Design review: a minibinder against Helicobacter phosphoribosylglycinamide formyltransferase 1

The target was phosphoribosylglycinamide formyltransferase 1 from Helicobacter, possibly a single domain of it.

Target sequence: MNIAFFCTGNGSFFKFIYHNKDLLERVDRILLFSDRNCGVIRDFKDLIPCEVFDSKDFEKDALEWLLKYEVEYVFLSCNRILKYELLEYFGEDNKKMFNTHPSLLPKYIGLSAIKDSFESHDKVYGATIHYVTKEVDCGGIVARCALKRSDSDLSDYTHRLFINQAVLYLDFVSKVSLGEDFKVLEGFNVNSSLGFTPSLTLDCKRIKFFNPLDSQLLIKENNE

Starting binder: MITEEERKEILKKLLKIREKHGDDMSEGYREELEEMIEKLENNEEITIQDWITIFSIMMYIILK

Computed backbone of the complex, before any changes:
């Protein structure tokens, strides 16, 4: 199957997933697109099918391109709110568009989620994956990771969150590629929800950048 | 599931981190480091979350 990522920044989750693409055996092609010439687009333009659609008709143009490449699923890592043709085709009740959010939704909706959750001093924090609908951050939740909070500064907090969220998203993309059907998770229960829900199915020892026996790869990849 | 050989190699790496960086680590990472060392020394089962925690400690040291 073919899958696509919509990114609007440096694409840290995309880069992690792409670097682990050998774990995604049912994925034939990974495509990348944006509404702007951002860092991840510049990094990947010569490696994979990669395109910028920077007109008022962004969603229409992106949809035509995705259909040309027979893309089945779209994964978001972007700051743009989708409203039109792209959302209507993949999102809503079609359930072919997903986003990851750096909070345990419905808590901390919006762009300040990491800061707001850090400042709340909640004893449990994490990230979610949800269906994309017109209602921002309100689509049905299909996966989450939950972490016990330890005393740390924002940098350590964000680093731990990123690693767990990246693993969550990689595992989720793998499950989607295998044709798994996802039930919407109801509520959040701190006592039963620590770790990954649903459980990870990837072999964590094979994950590049997270294998404790192989410690070097992330140092040479620039974060911007 | 890790092998006995993998357990020994991971423990060796974590003990080296404690020796070289233990005084420089944030309290949160130091607590996790000690917890992982204890689990490895006591032959406790290493969960998927423990594996991710061990990697997070190693990346924290490398990026610091």
């Amino acid at each position: 199957m073919n899958i696509a990522f919509f990114c609007t920044g440096n694409g840290s989750f995309f880069k992690f997933i792409y670097h682990n693409k050998d774990l995604l055996e049912r994925v034939d092609r990974i495509l990348l697109f944006s509404d702007r010439n951002c860092g991840v687009i510049r990094d990947f333009k010569d490696l994979i099918p990669c395109e910028v659609f920077d007109s008022k008709d962004f969603e229409k143009d992106a949809l035509e391109w995705l259909l040309k490449y027979e893309v089945e699923y779209v994964f978001l890592s972007c700051n743009r709110i989708l409203k039109y043709e792209l959302l209507e085709y993949f999102g809503e009740d079609n359930k072919k568009m997903f986003n990851t959010h750096p909070s345990l939704l419905p808590k901390y909706i919006g762009l300040s989620a990491i800061k707001d959750s850090f400042e709340s001093h909640d004893k449990v924090y994490g990230a979610t994956i949800h269906y994309v609908t017109k209602e921002v951050d309100c689509g049905g939740i299909v996966a989450r990771c939950a972490l016990k909070r330890s005393d740390s500064d924002l940098s350590d907090y964000t680093h731990r969150l990123f690693i767990n969220q990246a693993v969550l998203y990689l595992d989720f993309v793998s499950k989607v590629s295998l044709g798994e059907d996802f039930k919407v998770l109801e509520g959040f229960n701190v006592n039963s929800s620590l770790g990954f829900t649903p459980s990870l199915t990837l072999d964590c020892k094979r994950i590049k950048f997270f294998n404790p026996l192989d410690s070097q790869l992330l140092i040479k990849e620039n974060n911007e | 599931m890790i092998t006995e050989e993998e357990r020994k190699e991971i423990l060796k790496k974590l003990l080296k981190i404690r020796e070289k960086h233990g005084d420089d680590m944030s309290e949160g990472y130091r607590e996790e480091l000690e917890e992982m060392i204890e689990k490895l020394e006591n032959n406790e089962e290493i969960t998927i979350q423990d594996w991710i925690t061990i990697f997070s400690i190693m990346m924290y040291i490398i990026l610091k």

Every structure and outcome here was computed, and none was measured in an assay.

With E6M, in the binder's first helix, the complex was predicted to form less readily. The replacement traded a negative charge for a hydrophobic side chain, but neither design settled into a reliable pose, so no contact explained the loss. The starting design remained the current lead.

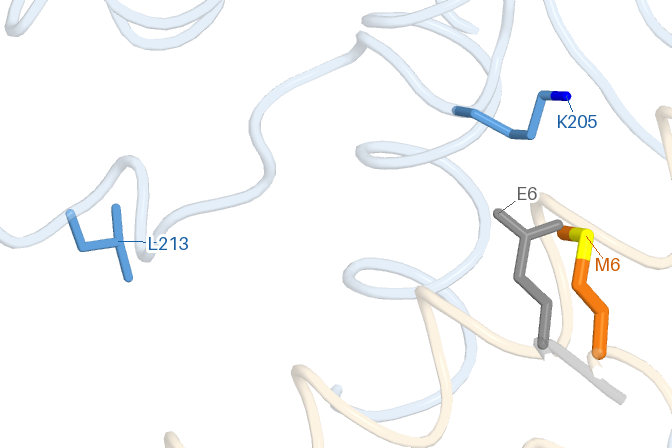
E6M near target Lys205 and Leu213, with the old side chain gray, the new one orange and target residues blue. These views use one predicted model apiece and draw its polar contacts as dashes; the text counts only contacts that most of the models share.

K13M with I52K left the design a weaker predicted binder and was dropped. The pair removed a positive charge from helix 1 and put one in place of a hydrophobic residue in helix 3. Placement was still too uncertain to interpret.

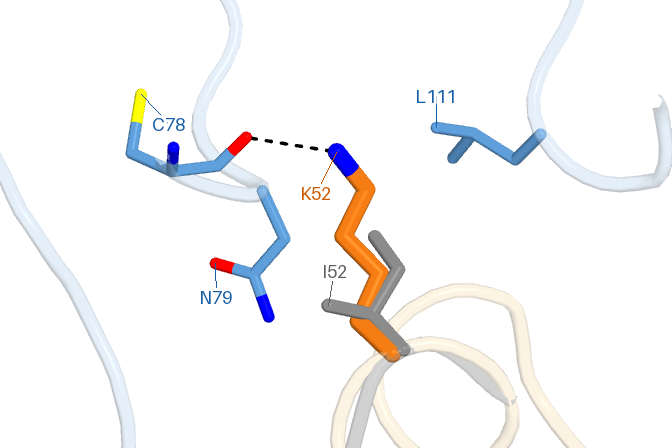
I52K near target Cys78, Asn79 and Leu111, with the old binder laid onto the new pose.

Given Y29F and E32R, both in helix 2, predicted binding rose, and a credible pose appeared. The binder's Arg32 formed a salt bridge with target Asp156, hydrogen-bonded to target Ser150 and lay against target Arg160 despite their like charges. The binder's Phe29 only grazed Asp156. Arginine may have anchored the helix, though this variant could not separate the two replacements. It became the current lead.

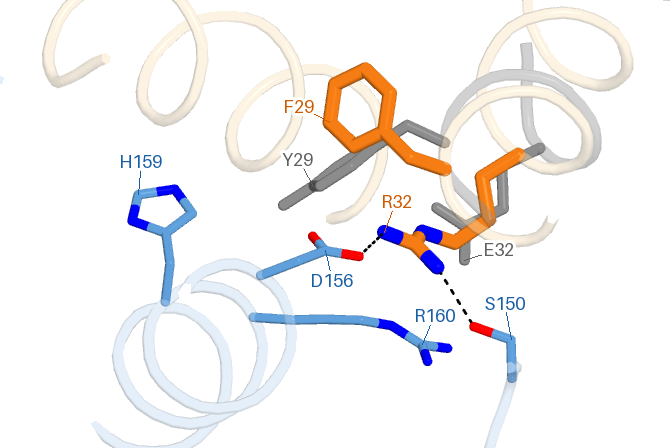
E32R and Y29F with target Ser150, Asp156, His159 and Arg160.

The R32E, T53I and L63M variant was predicted to bind worse and was set aside. The binder's Glu32 paired with target Arg160 but gave up target Ser150 and Asp156, and the backbone hydrogen bond between binder Gly28 and target Asp151 disappeared. In helix 3, position 53 still had no steady partner and position 63 still skimmed target His159. The charge reversal was the likeliest cause.

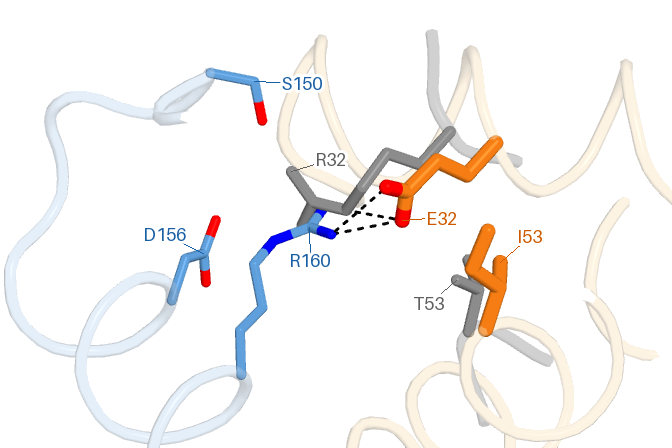
R32E and T53I with target Ser150, Asp156 and Arg160.

The F29K and I62S variant's predicted grip was far looser, and it was discarded. The binder's Phe29 had only brushed target Asp156, and its Ile62, in helix 3, had made no steady contact, yet no dependable pose remained. Such sparse contacts did not explain so large a loss.

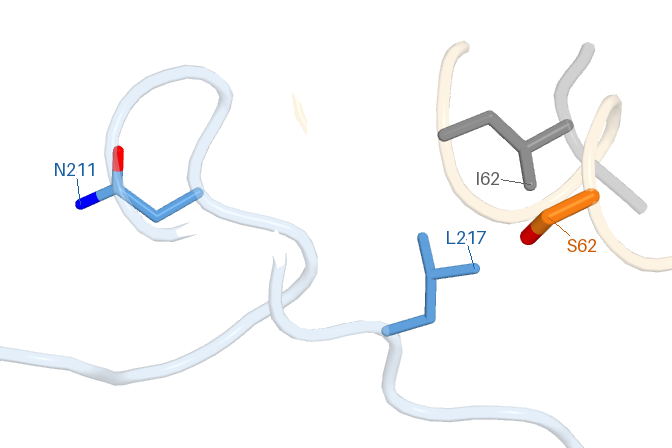
I62S near target Asn211 and Leu217.

After M1L, E6D and I48V, the complex was expected to form less readily, so the current lead stood. The binder's Leu1 grazed target Lys205 as methionine had, and its Asp6 kept the salt bridge to that lysine. In helix 3, the shorter Val48 retained target Leu200 but lost target Cys204. No single replacement could be blamed.

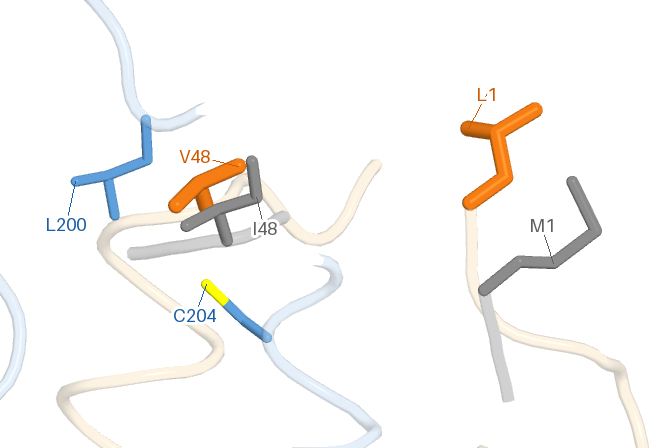
I48V and M1L with target Leu200 and Cys204.

I52V with F55I, both in helix 3, made a stronger predicted binder and became the current lead. The binder's Val52 kept target Val167 and Phe196 and added target Asn164, while its Ile55 sat against target Phe209 as phenylalanine had. Binder Met59 also reached target Ile163. Smaller hydrophobic side chains may have let the helix seat better on this largely nonpolar surface.

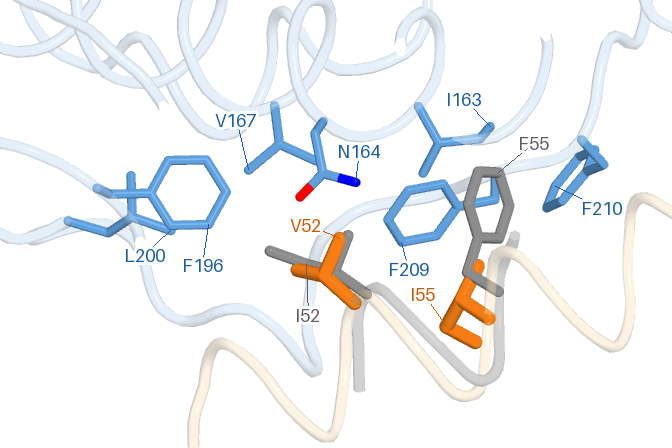
I52V and F55I with target Ile163, Asn164, Val167, Phe196, Leu200, Phe209 and Phe210.

Given I55E and L63V, predicted binding dropped sharply, and neither was kept. The binder's Ile55 had rested on target Phe209, whereas its Leu63 had hardly touched target His159. The variant had no reliable pose, plausibly because burying a carboxylate against an aromatic surface is costly.

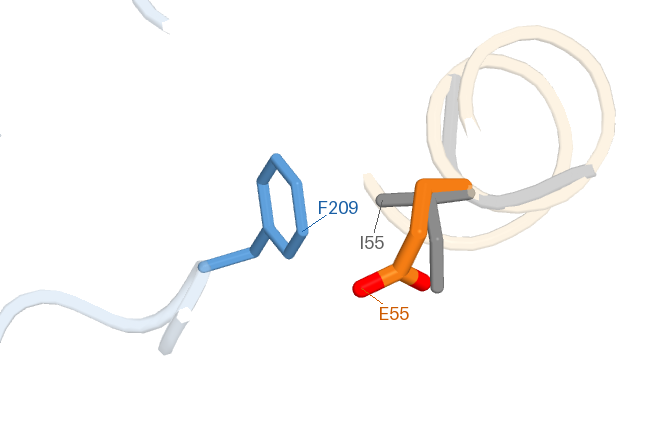
I55E beside target Phe209, with the variant laid onto the earlier design's pose.

The Y60W and L63E variant was expected to bind worse and was not adopted. In helix 3, the binder's Tyr60 had lain against target Ser155, Asp156 and His159, with a backbone hydrogen bond to the histidine. Trp60 merely grazed His159, suggesting that the larger ring fitted poorly. A new hydrogen bond from binder Glu63 to His159 apparently did not compensate.

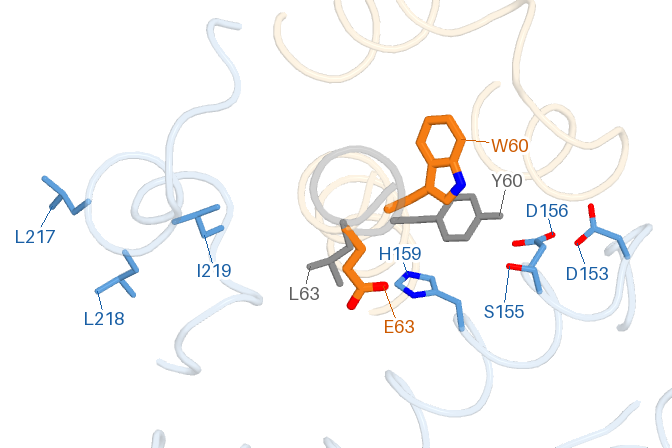
Y60W and L63E with target Asp153, Ser155, Asp156, His159, Leu217, Leu218 and Ile219.

The R32D variant's modelled grip was far looser, and arginine stayed. Like glutamate earlier, the binder's Asp32 bridged to target Arg160 while losing target Ser150 and Asp156. Binder Gly28 again lost its bond to target Asp151, and binder Val52 and Ser56 left target Val167 and Ile163, respectively. New contacts from binder Ser26 and Phe29 did not offset this. Made alone, this replacement showed that position 32 mattered, and suggested that reaching Ser150 and Asp156 outweighed pairing with Arg160.

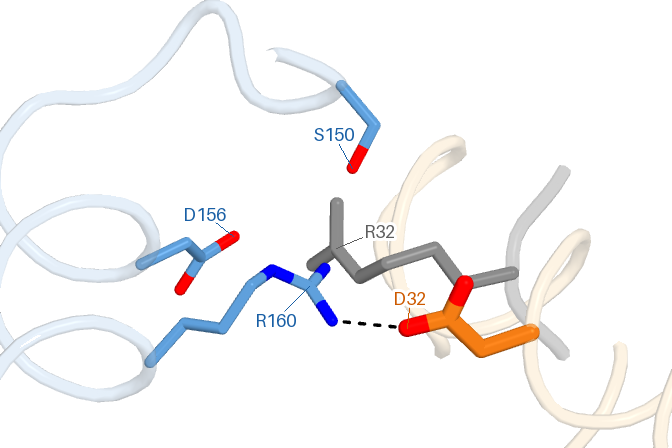
R32D with target Ser150, Asp156 and Arg160.

With E27P and V52A, the complex was predicted to form far less readily, and both were dropped. The binder's Glu27 had sat near the like charge of target Asp151, but any relief from removing it was not enough to preserve a trustworthy pose. Proline may have disturbed helix 2, or alanine may have been too small to replace valine against target Asn164, Val167 and Phe196.

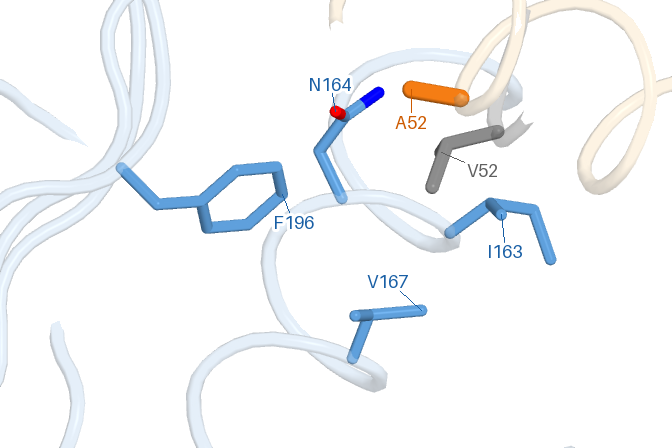
V52A with target Ile163, Asn164, Val167 and Phe196.

I62K left the design a stronger predicted binder and became the current lead. The binder's Ile62 had by then been resting on target Ile219, whereas Lys62 had no steady partner. The pose shifted: binder Gln49 met target Gly195 and binder Leu63 met target His159, while binder Val52 left target Val167 and binder Tyr60 lost its backbone hydrogen bond. The gain may have come from this repositioning, since lysine's own contacts did not explain it.

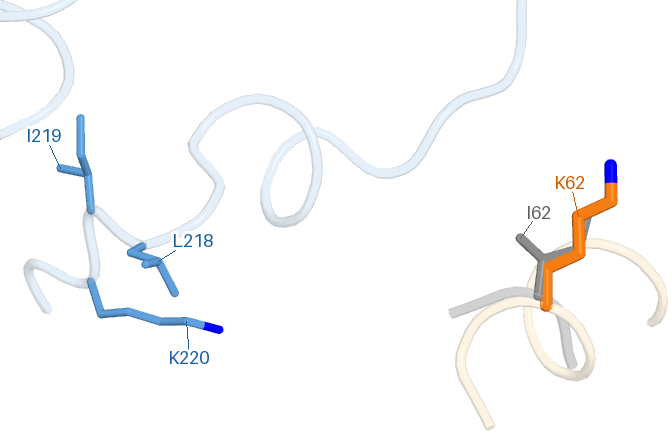
I62K near target Leu218, Ile219 and Lys220.

Given N43G, I48V and K64H, predicted binding rose, and all three entered the current lead. The binder's terminal His64 hydrogen-bonded to target Ser155, where lysine had found no steady partner, and its loop position 43 stayed clear of the target. Binder Val48 this time held both target Leu200 and Cys204. As the pose shifted, binder Met1 reached Cys204 and binder Tyr60 regained its backbone bond to target His159. Credit could not be divided, and I48V had now appeared in both a gain and a loss.

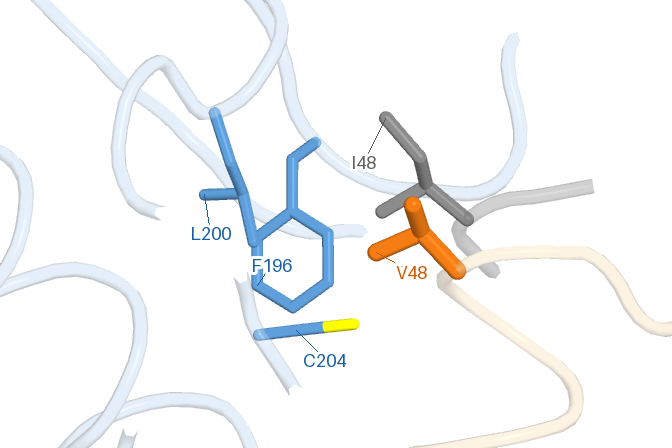
I48V with target Phe196, Leu200 and Cys204.

The F29I, Y60W and L63M variant was predicted to bind worse and was set aside. The binder's Ile29 kept the contact with target Asp156, and its Met63 stayed marginal. Its Trp60 still met target His159 but lost target Ser155, Asp156 and tyrosine's hydrogen bonds, while binder Met1 and Val48 left target Cys204. This again suggested, without isolating it, that tyrosine suited this polar patch better.

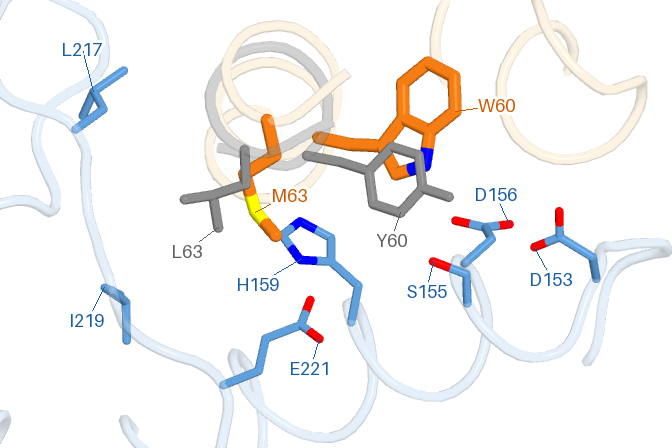
Y60W and L63M with target Asp153, Ser155, Asp156, His159, Leu217, Ile219 and Glu221.

The F29R, I55W and M59K variant's predicted grip was far looser, and it was discarded. The binder's Phe29 had lain on target Asp156, its Ile55 on target Phe209, Phe210 and Pro212, and its Met59 on target Ile163 and both phenylalanines. No reliable pose survived. Extra bulk and a charge in that hydrophobic cluster were plausible causes, though the arginine may have contributed.

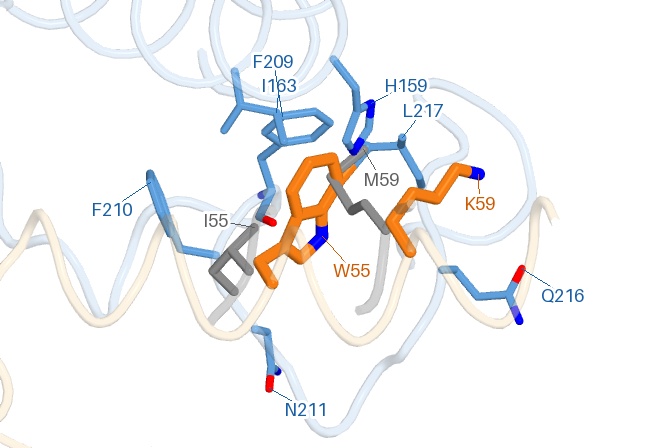
I55W and M59K with target His159, Ile163, Phe209, Phe210, Asn211, Gln216 and Leu217.

The best design carried Y29F, E32R, N43G, I48V, I52V, F55I, I62K and K64H. It had a confidently modelled interface and was predicted to bind far better than the start.

Final binder: MITEEERKEILKKLLKIREKHGDDMSEGFRERLEEMIEKLENGEEITVQDWVTIISIMMYIKLH

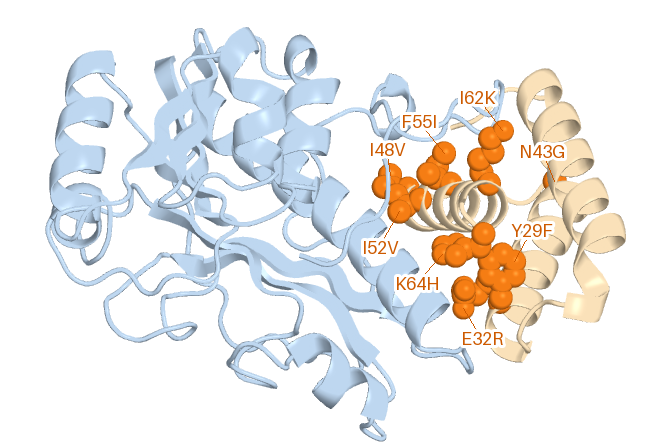
The final complex, with the target pale blue, the binder pale orange and side chains that differ from the start as orange spheres.

For this target, the predictions favored a hydrophobic face on binder helix 3. Binder Val48 and Val52 covered target Leu200, Cys204 and Phe196, while binder Trp51, Ile55, Met58 and Met59 spread over target Ile163, Cys204 and the loop bearing Phe209, Phe210 and Pro212. Medium-sized nonpolar side chains suited positions 52 and 55.

Around that core, the predictions favored specific polar partners, most clearly arginine at binder position 32 for target Ser150 and Asp156. Binder Tyr60 and His64 hydrogen-bonded to target Ser155, binder Gln49 hydrogen-bonded to target Asn164, and binder Glu6 paired with target Lys205. Phenylalanine served at binder position 29, and lysine was preferred to isoleucine at 62, where it finally lay against target Phe210 and Leu217.

The clearest thing to avoid was an acid at binder position 32. On weaker evidence, from combined replacements, the predictions also disfavored charges at binder positions 29, 52, 55 and 59, alanine at 52, tryptophan at 55 or 60, and proline at 27.